Designing a minibinder for the transcriptional repressor SmtB

The target, SmtB from Desulfovibrio intestinalis, has this sequence: MPGNVETNPVCCCTIIHQDVVNQVKEGLLSDSSLGEMAELFKCLSDPTRLKVVYALLEAEMCVCDIGALLEMSTPAISHHLKVLRQLKLVTFRRSGKIVYYTIADEHISPILSQALAHIKESDNG

The starting design, an 84-residue minibinder, has this sequence: RSLAEEFNDNEEDKANVFTYLAIRYYDLADAEEGSEERAEILRDLKEIVRVMRENREAFRRFLARNPSPEDAPFQRFVRRVLRQ

This is the structural model for those sequences.
């Protein structure tokens, strides 16, 4: 006979609290929504793209001025702007030969503000 | 004013033309076939390509100094635009 088993569950299996699992499952976002959110955060996980977003939150900028601010060539920042545009975070307009960029979705501002607030609390600023 | 009439061979103008090429190249992939939006994108692309071909040597040098990390299909398109 095995000894007293109160030290561990009898079956040695993972304990599943099915009522909690079912409750959480019913509230889960769709895989599609989670995928879109994941792509957004993957885009924002790049410090160069963060600099671009922060700059454009301050002002509309032409592509050459963004390059000057970031000390990067225009083709190099064009890639970052393409990624941001695909997620509809920025948009462009053309005035003559000059291409201007602006923030397209203002929801990014409070997202970044909360992330920054979290970082500053961790730094004990 | 058309892009060709305003274009000068300087770094800023080449940067803007190349940026606009990239924008419209990717817009074309998302535009519905037969739509007015697609037709407008194609008109813009034709004008951009014309400017780049009229200034082929300048754009070859610009891109050699400023390589783009764009994907392979776009890079192939740019090479085709700048070819004889």
């Amino acid at each position: 006979m095995p000894g007293n088993v109160e030290t561990n569950p009898v079956c040695c299996c993972t304990i599943i609290h099915q009522d909690v699992v079912n409750q959480v499952k019913e509230g889960l976002l769709s895989d599609s929504s989670l995928g879109e959110m994941a792509e957004l955060f993957k885009c924002l996980s790049d410090p160069t793209r963060l600099k671009v977003v922060y700059a454009l939150l301050e002002a509309e900028m032409c592509v050459c001025d963004i390059g000057a601010l970031l000390e990067m060539s225009t083709p190099a920042i064009s890639h970052h702007l393409k990624v941001l545009r695909q997620l509809k975070l920025v948009t462009f307009r053309r005035s003559g030969k000059i291409v201007y960029y602006t923030i397209a979705d203002e929801h990014i501002s409070p997202i970044l503000s909360q992330a920054l607030a979290h970082i500053k609390e961790s730094d004990n600023g | 004013r058309s892009l060709a009439e305003e274009f000068n061979d300087n770094e800023e103008d080449k940067a803007n033309v190349f940026t606009y090429l990239a924008i419209r190249y990717y817009d074309l992939a998302d535009a519905e076939e037969g739509s007015e939006e697609r037709a407008e994108i194609l008109r813009d692309l034709k004008e951009i390509v014309r400017v780049m071909r009229e200034n082929r040597e300048a754009f070859r040098r610009f891109l050699a100094r400023n390589p783009s990390p764009e994907d392979a299909p776009f890079q192939r398109f740019v090479r085709r635009v700048l070819r004889q």

The site spans a helical stretch of the target from Thr74 to Arg85, nearby Val63 and Cys64, and strands bearing Phe92, Arg94, Val99 and Tyr101, with Lys97 in the loop between them. The binder lays its first helix across this surface, while its N-terminal loop meets target Lys97 and its third helix and following loop meet target Pro75. All structures and binding effects here are computational predictions, with no experimental measurement behind them. Each variant changes the binder and is compared with the running best, initially the starting design.

The first variant, A22R, underperforms in silico. Ala22, in the binder's first helix, has no steady partner, whereas arginine reaches target Pro75. The pose shifts, however: binder Asn16 loses its hydrogen bond to the target's Val99 backbone, and binder Glu12 and Ala15 leave the target. The contacts gained further along the helix apparently do not compensate.

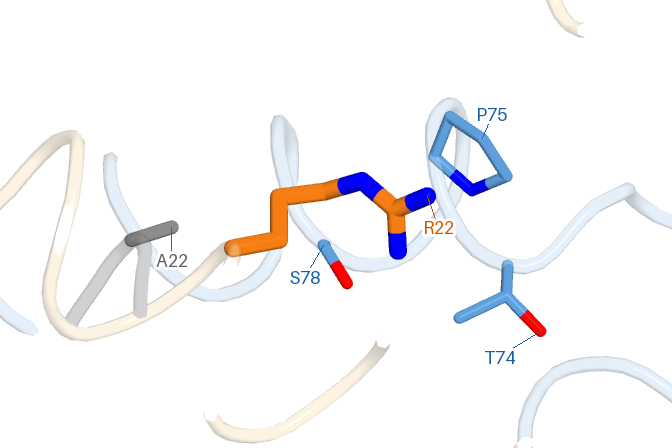
A22R is shown near Thr74, Pro75 and Ser78, with the old side chain gray, the new one orange and target residues blue. The close-ups each come from a single predicted structure, whose polar contacts are dashed; the description keeps to bonds found in a majority of the models.

E6Q+N16D+I23R is predicted to diminish binding sharply. Originally, binder Glu6 hydrogen-bonds to target Lys97, Asn16 bonds to the target's Val99 backbone, and Ile23 rests against target Phe92. The variant has no reliable pose. Putting charges at two neutral interface positions may be costly, but the changes cannot be separated.

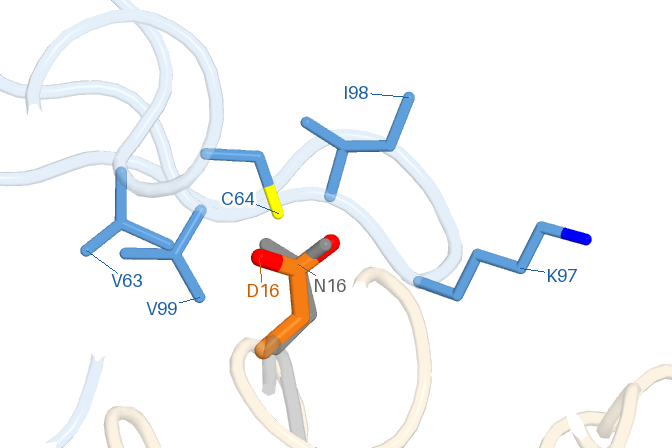
N16D, laid onto the earlier design's pose, is shown with target Val63, Cys64, Lys97, Ile98 and Val99.

D13R is expected to reduce affinity. Asp13, in the binder's first helix, forms a salt bridge with target Lys97, and arginine puts a positive charge there instead. Binder Leu3 also loses that lysine, as does the backbone hydrogen bond from Glu6. Repulsion probably unsettles the whole group of residues gathered around it.

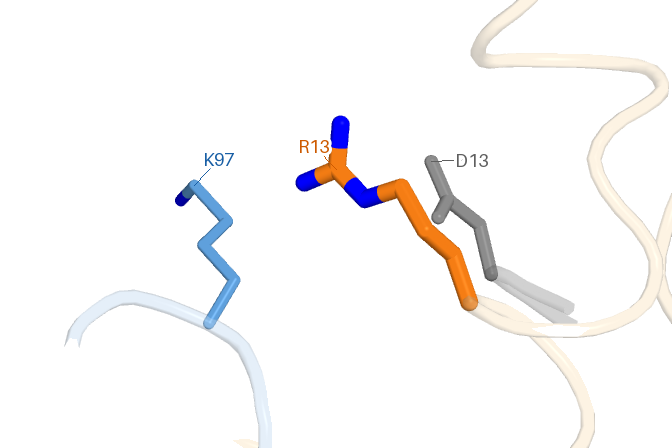
D13R is shown beside target Lys97.

With F18Y+T19L+R24I, the design underperforms badly in silico. In the starting helix, Phe18 touches target Pro75, Thr19 sits against target Val63 and Val99, and Arg24 only grazes target Phe92. No dependable pose emerges afterwards. Leucine might crowd the space that threonine fills, though this variant cannot single out a cause.

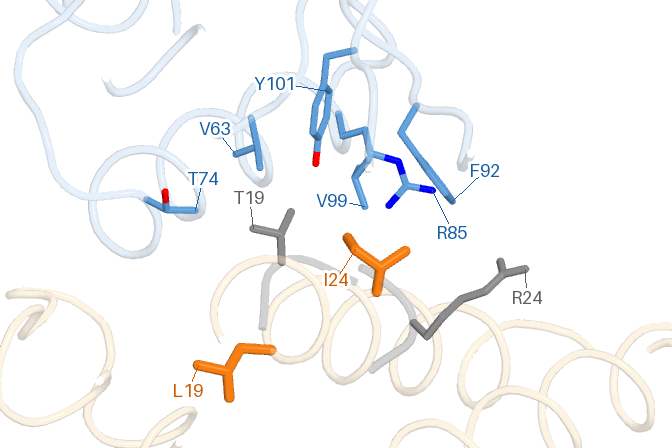
T19L and R24I, laid onto the earlier design's pose, appear with target Val63, Thr74, Arg85, Phe92, Val99 and Tyr101.

L3A+N8H is predicted to boost binding. Both changes lie in the binder's N-terminal loop. Alanine gives up leucine's contact with target Lys97, and histidine brushes that lysine as lightly as asparagine did. Elsewhere, binder Glu70 gains a hydrogen bond to target His79, while binder Tyr20 loses one to target Arg94. These contacts offer no clear explanation. The variant becomes the running best.

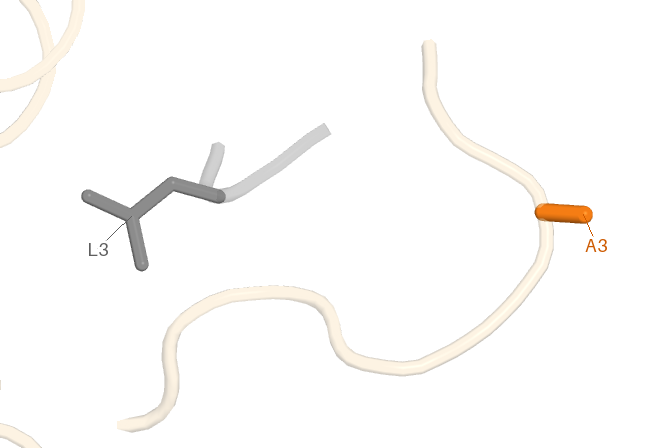
L3A is shown with the old binder laid onto the new pose and no target residue close enough to draw.

A large drop in affinity is expected from F62K. Phe62, in the binder's third helix, lies against target Pro75, and with lysine there the complex cannot be placed with confidence. Aromatic rings pair well with proline, and a flexible, charged chain is probably a poor substitute. The ring may also support the binder's own fold.

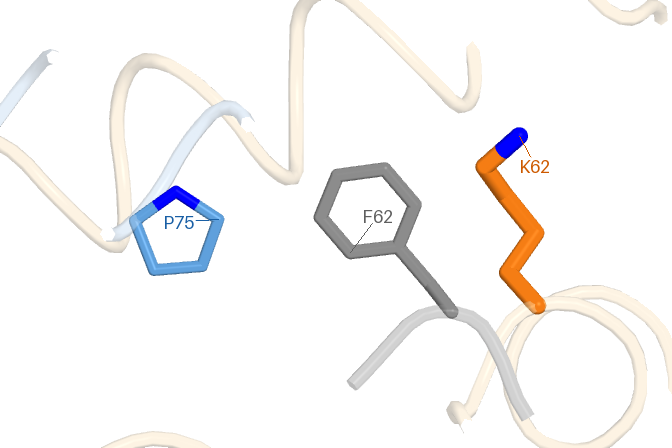
F62K is shown beside target Pro75.

T19W+N66Q is predicted to diminish binding severely. Binder Thr19 fits against target Val63 and Val99, and Asn66, in the loop after the third helix, touches target Ser73 and Pro75. The variant yields no trustworthy pose. As with the earlier leucine, bulk at position 19 is a plausible problem, but neither substitution is tested alone.

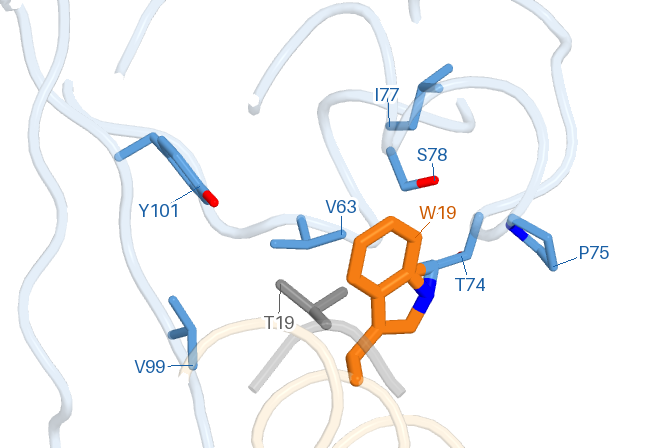
T19W is shown among target Val63, Thr74, Pro75, Ser78, Val99 and Tyr101.

On its own, F18Y outperforms the running best in silico. Tyrosine keeps the binder's contact with target Pro75 and extends it to Thr74. Binder Thr19 also picks up target Tyr101, although Glu70 loses its salt bridge to target Lys82. The hydroxyl seems to suit this partly polar patch, which points to T19L or R24I as the trouble in the earlier combination. F18Y is carried forward.

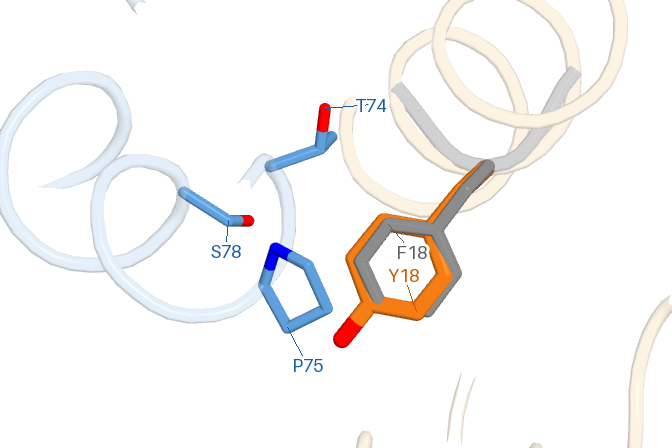
F18Y is shown with target Thr74, Pro75 and Ser78.

N16E is expected to reduce affinity. Binder Asn16 touches target Lys97 and Ile98 and hydrogen-bonds to the Val99 backbone. Glutamate keeps the bond and Ile98 but loses Lys97, despite their opposite charges. A neutral amide may be easier to tuck against the target's strand than a carboxylate, which is costly to strip of water.

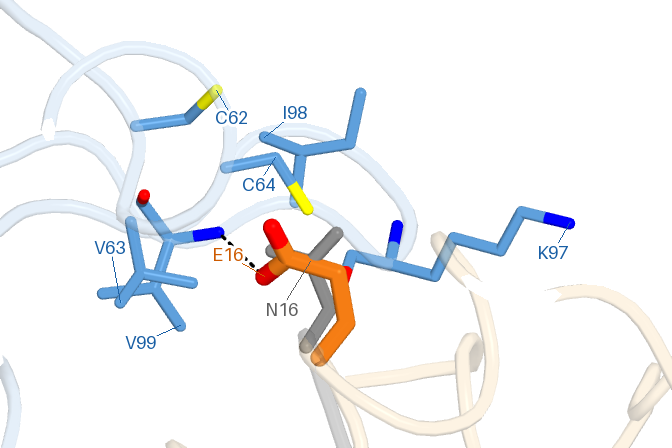
N16E is shown with target Val63, Cys64, Lys97, Ile98 and Val99.

Y20L+I23V underperforms by a wide margin in silico. Binder Tyr20 covers target Phe92 and Arg94, whereas leucine leaves Phe92 and touches Arg94, Lys97 and Val99. Valine at 23 still meets Phe92. Binder Asn16 loses its bond to the target backbone, and target Arg94 gains a salt bridge with binder Asp44 but also comes close to binder Arg24. The smaller side chains may seat the helix less well.

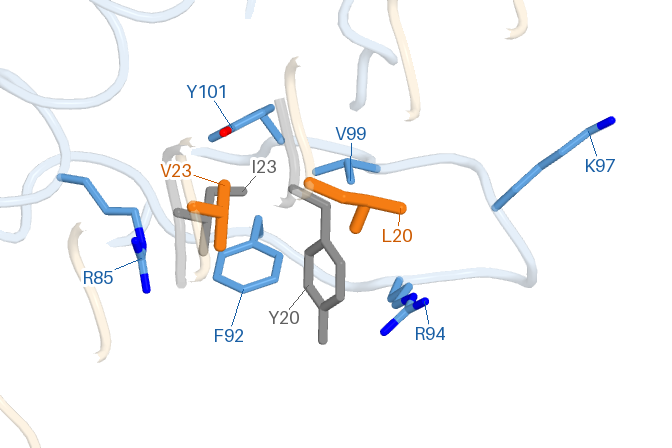
Y20L and I23V are shown with target Arg85, Phe92, Arg94, Lys97, Val99 and Tyr101.

S2T+A3W+E6D is expected to enhance affinity. Binder Ser2 and Ala3 have no steady partners, and Glu6 by now only skims target Lys97. Afterwards, Thr2 grazes target Arg94, Trp3 lies against Arg94 and Lys97, and Asp6 holds Lys97 through a salt bridge and a backbone hydrogen bond. An aromatic face and an acid both suit these long, basic side chains, though their shares of the gain are unknown. All three changes join the running best.

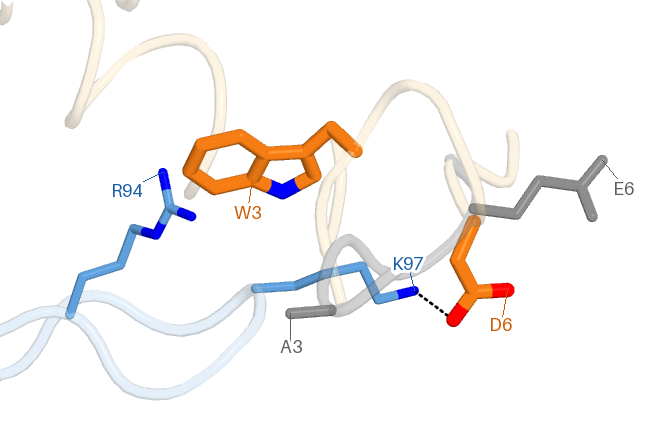
A3W and E6D are shown with target Arg94 and Lys97, the old binder laid onto the new pose.

For N16E+Y20M, the prediction is diminished binding. Glutamate again loses target Lys97, and methionine keeps target Phe92 and Val99 but misses Arg94, which tyrosine reaches. Binder Tyr18 and Thr19 take up target Ser78 while leaving Thr74 and Val99, respectively. Since N16E is already unfavorable alone, methionine's own effect is uncertain.

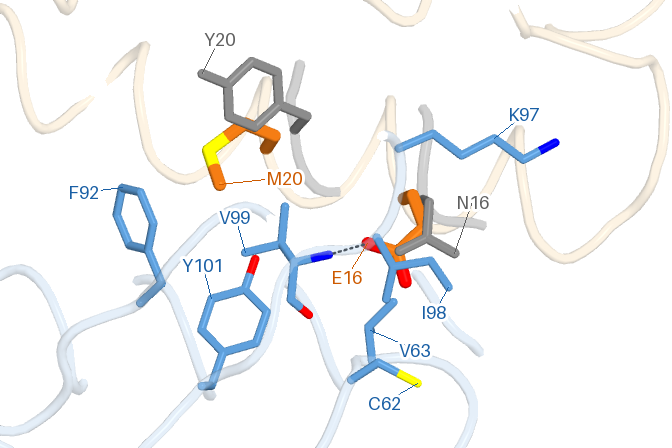
N16E and Y20M are shown with target Val63, Phe92, Lys97, Ile98, Val99 and Tyr101.

R38H leaves predicted binding essentially unchanged. The position lies in the binder's second helix, and neither arginine nor histidine makes steady contact with the target, which probably explains the indifference. The running best keeps Arg38.

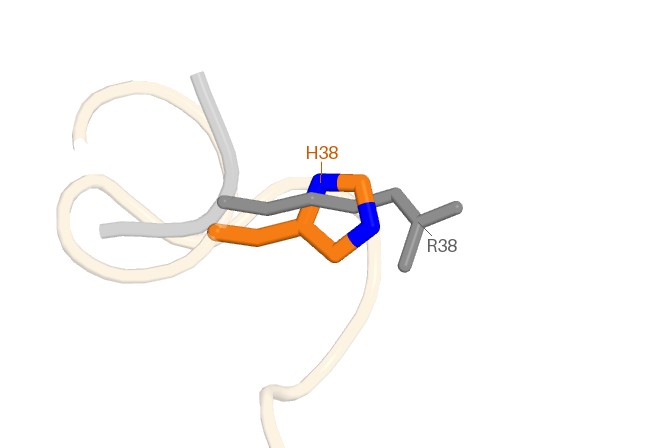
R38H is shown with no target residue near enough to draw.

H8D+N16E is expected to reduce affinity greatly. Aspartate gives up the faint contact between binder His8 and target Lys97. Glu16 keeps the backbone bond and reaches target Val63, but it too lets go of Lys97. Binder Thr19 trades target Val99 for Ser78, and Glu70 loses target His79. Extra acid near the lysine thus produces no new salt bridge.

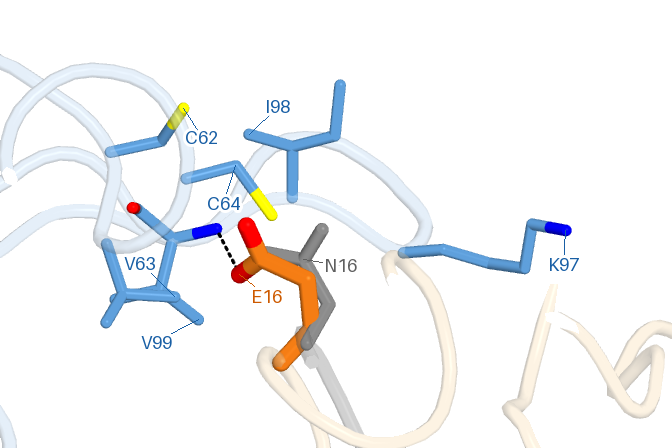
N16E is drawn beside target Val63, Cys64, Lys97, Ile98 and Val99.

The variant Y20L+A22H+I23T underperforms in silico. Leucine retains tyrosine's target partners, Phe92, Arg94 and Val99. Histidine reaches target Ser78 and Lys82, where alanine only grazes Ser78. Threonine keeps Phe92, adds target Arg85 and hydrogen-bonds to target Tyr101. However, binder Asp6 and Asn16 no longer press against target Lys97, Thr19 leaves target Val99, and Arg24 approaches the like charge of target Arg85. These costs seem to outweigh the additions.

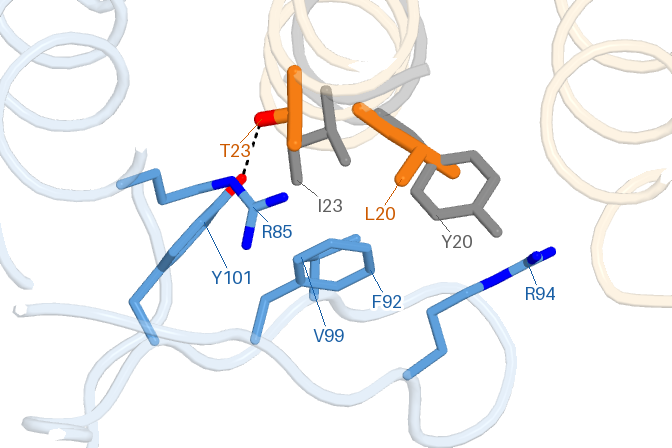
Y20L and I23T are shown with target Arg85, Phe92, Arg94, Val99 and Tyr101.

N16E alone, now in the design carrying Trp3 and Asp6, is predicted to diminish binding sharply. Glutamate once more keeps target Ile98 and the Val99 backbone bond while losing Lys97, and here binder Thr19 also parts from Val99. The penalty is larger than for the same change earlier, perhaps because of that additional loss.

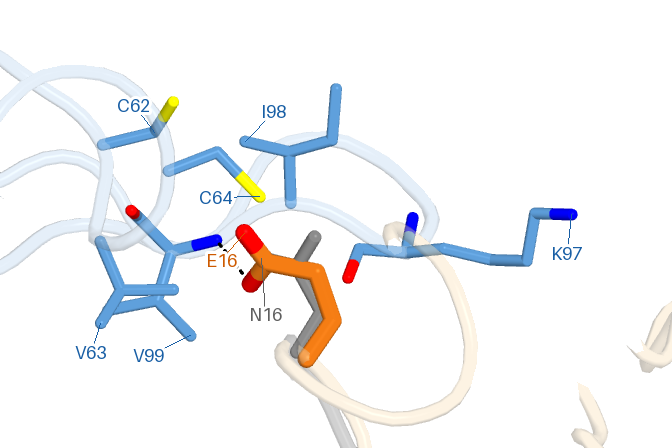
N16E appears with target Val63, Cys64, Lys97, Ile98 and Val99.

I23L is expected to reduce affinity. Binder Ile23 rests on target Phe92, whereas leucine turns to target Leu81, Arg85 and Tyr101. Binder Asn16 loses target Lys97 and Ile98, and Thr19 exchanges target Val99 for a hydrogen bond to Ser78. The two side chains are the same size, so shape probably matters in keeping the helix against the strands.

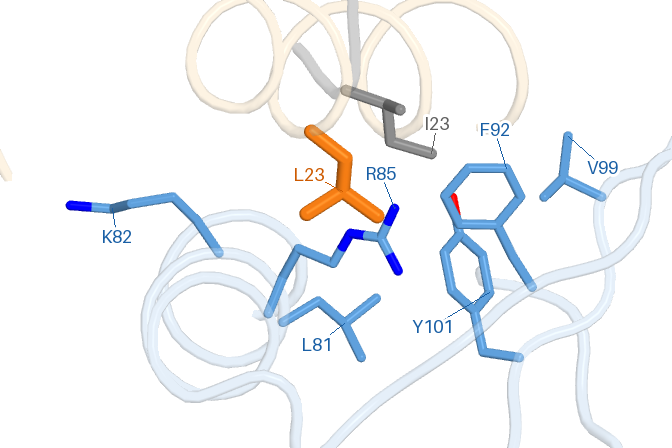
I23L is shown with target Leu81, Lys82, Arg85, Phe92, Val99 and Tyr101.

The overall best is the design reached with S2T+A3W+E6D, which differs from the start by S2T+L3W+E6D+N8H+F18Y. It far outperforms the starting design in silico, and its interface is predicted with confidence.

Its sequence is: RTWAEDFHDNEEDKANVYTYLAIRYYDLADAEEGSEERAEILRDLKEIVRVMRENREAFRRFLARNPSPEDAPFQRFVRRVLRQ

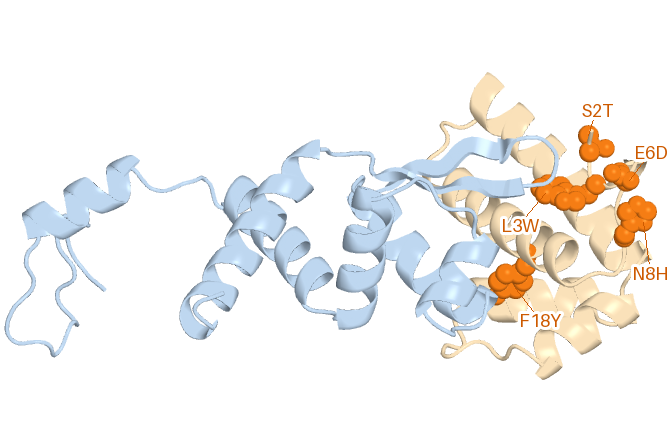
The final complex has the target in pale blue, the binder in pale orange and side chains that differ from the start as orange spheres.

The predictions favor a binder that surrounds target Lys97 with acids at positions 13 and 6, with tryptophan at 3 lying against Lys97 and Arg94. The evidence is direct for Asp13, while Trp3 and Asp6 are supported only as part of a group. Along the first helix, they favor neutral asparagine at 16 against the target's Val99 backbone, small threonine at 19 against Val63 and Val99, and tyrosine at 20 with isoleucine at 23 over Phe92, although positions 19 and 20 are never changed alone. The target's Thr74 and Pro75 patch is best served by aromatic rings, namely tyrosine at 18 and phenylalanine at 62. Binder Asp27 with target Arg85, and Glu70 with target His79, add polar contacts that remain untested.

The predictions argue against positive charge at binder positions 13, 22 and 62, an acid at 16, leucine at 23 and, more tentatively, bulk at 19. New contacts near target Ser78 or Arg85 repeatedly fail to improve predicted binding when the helix loosens its hold on target Lys97 and Val99.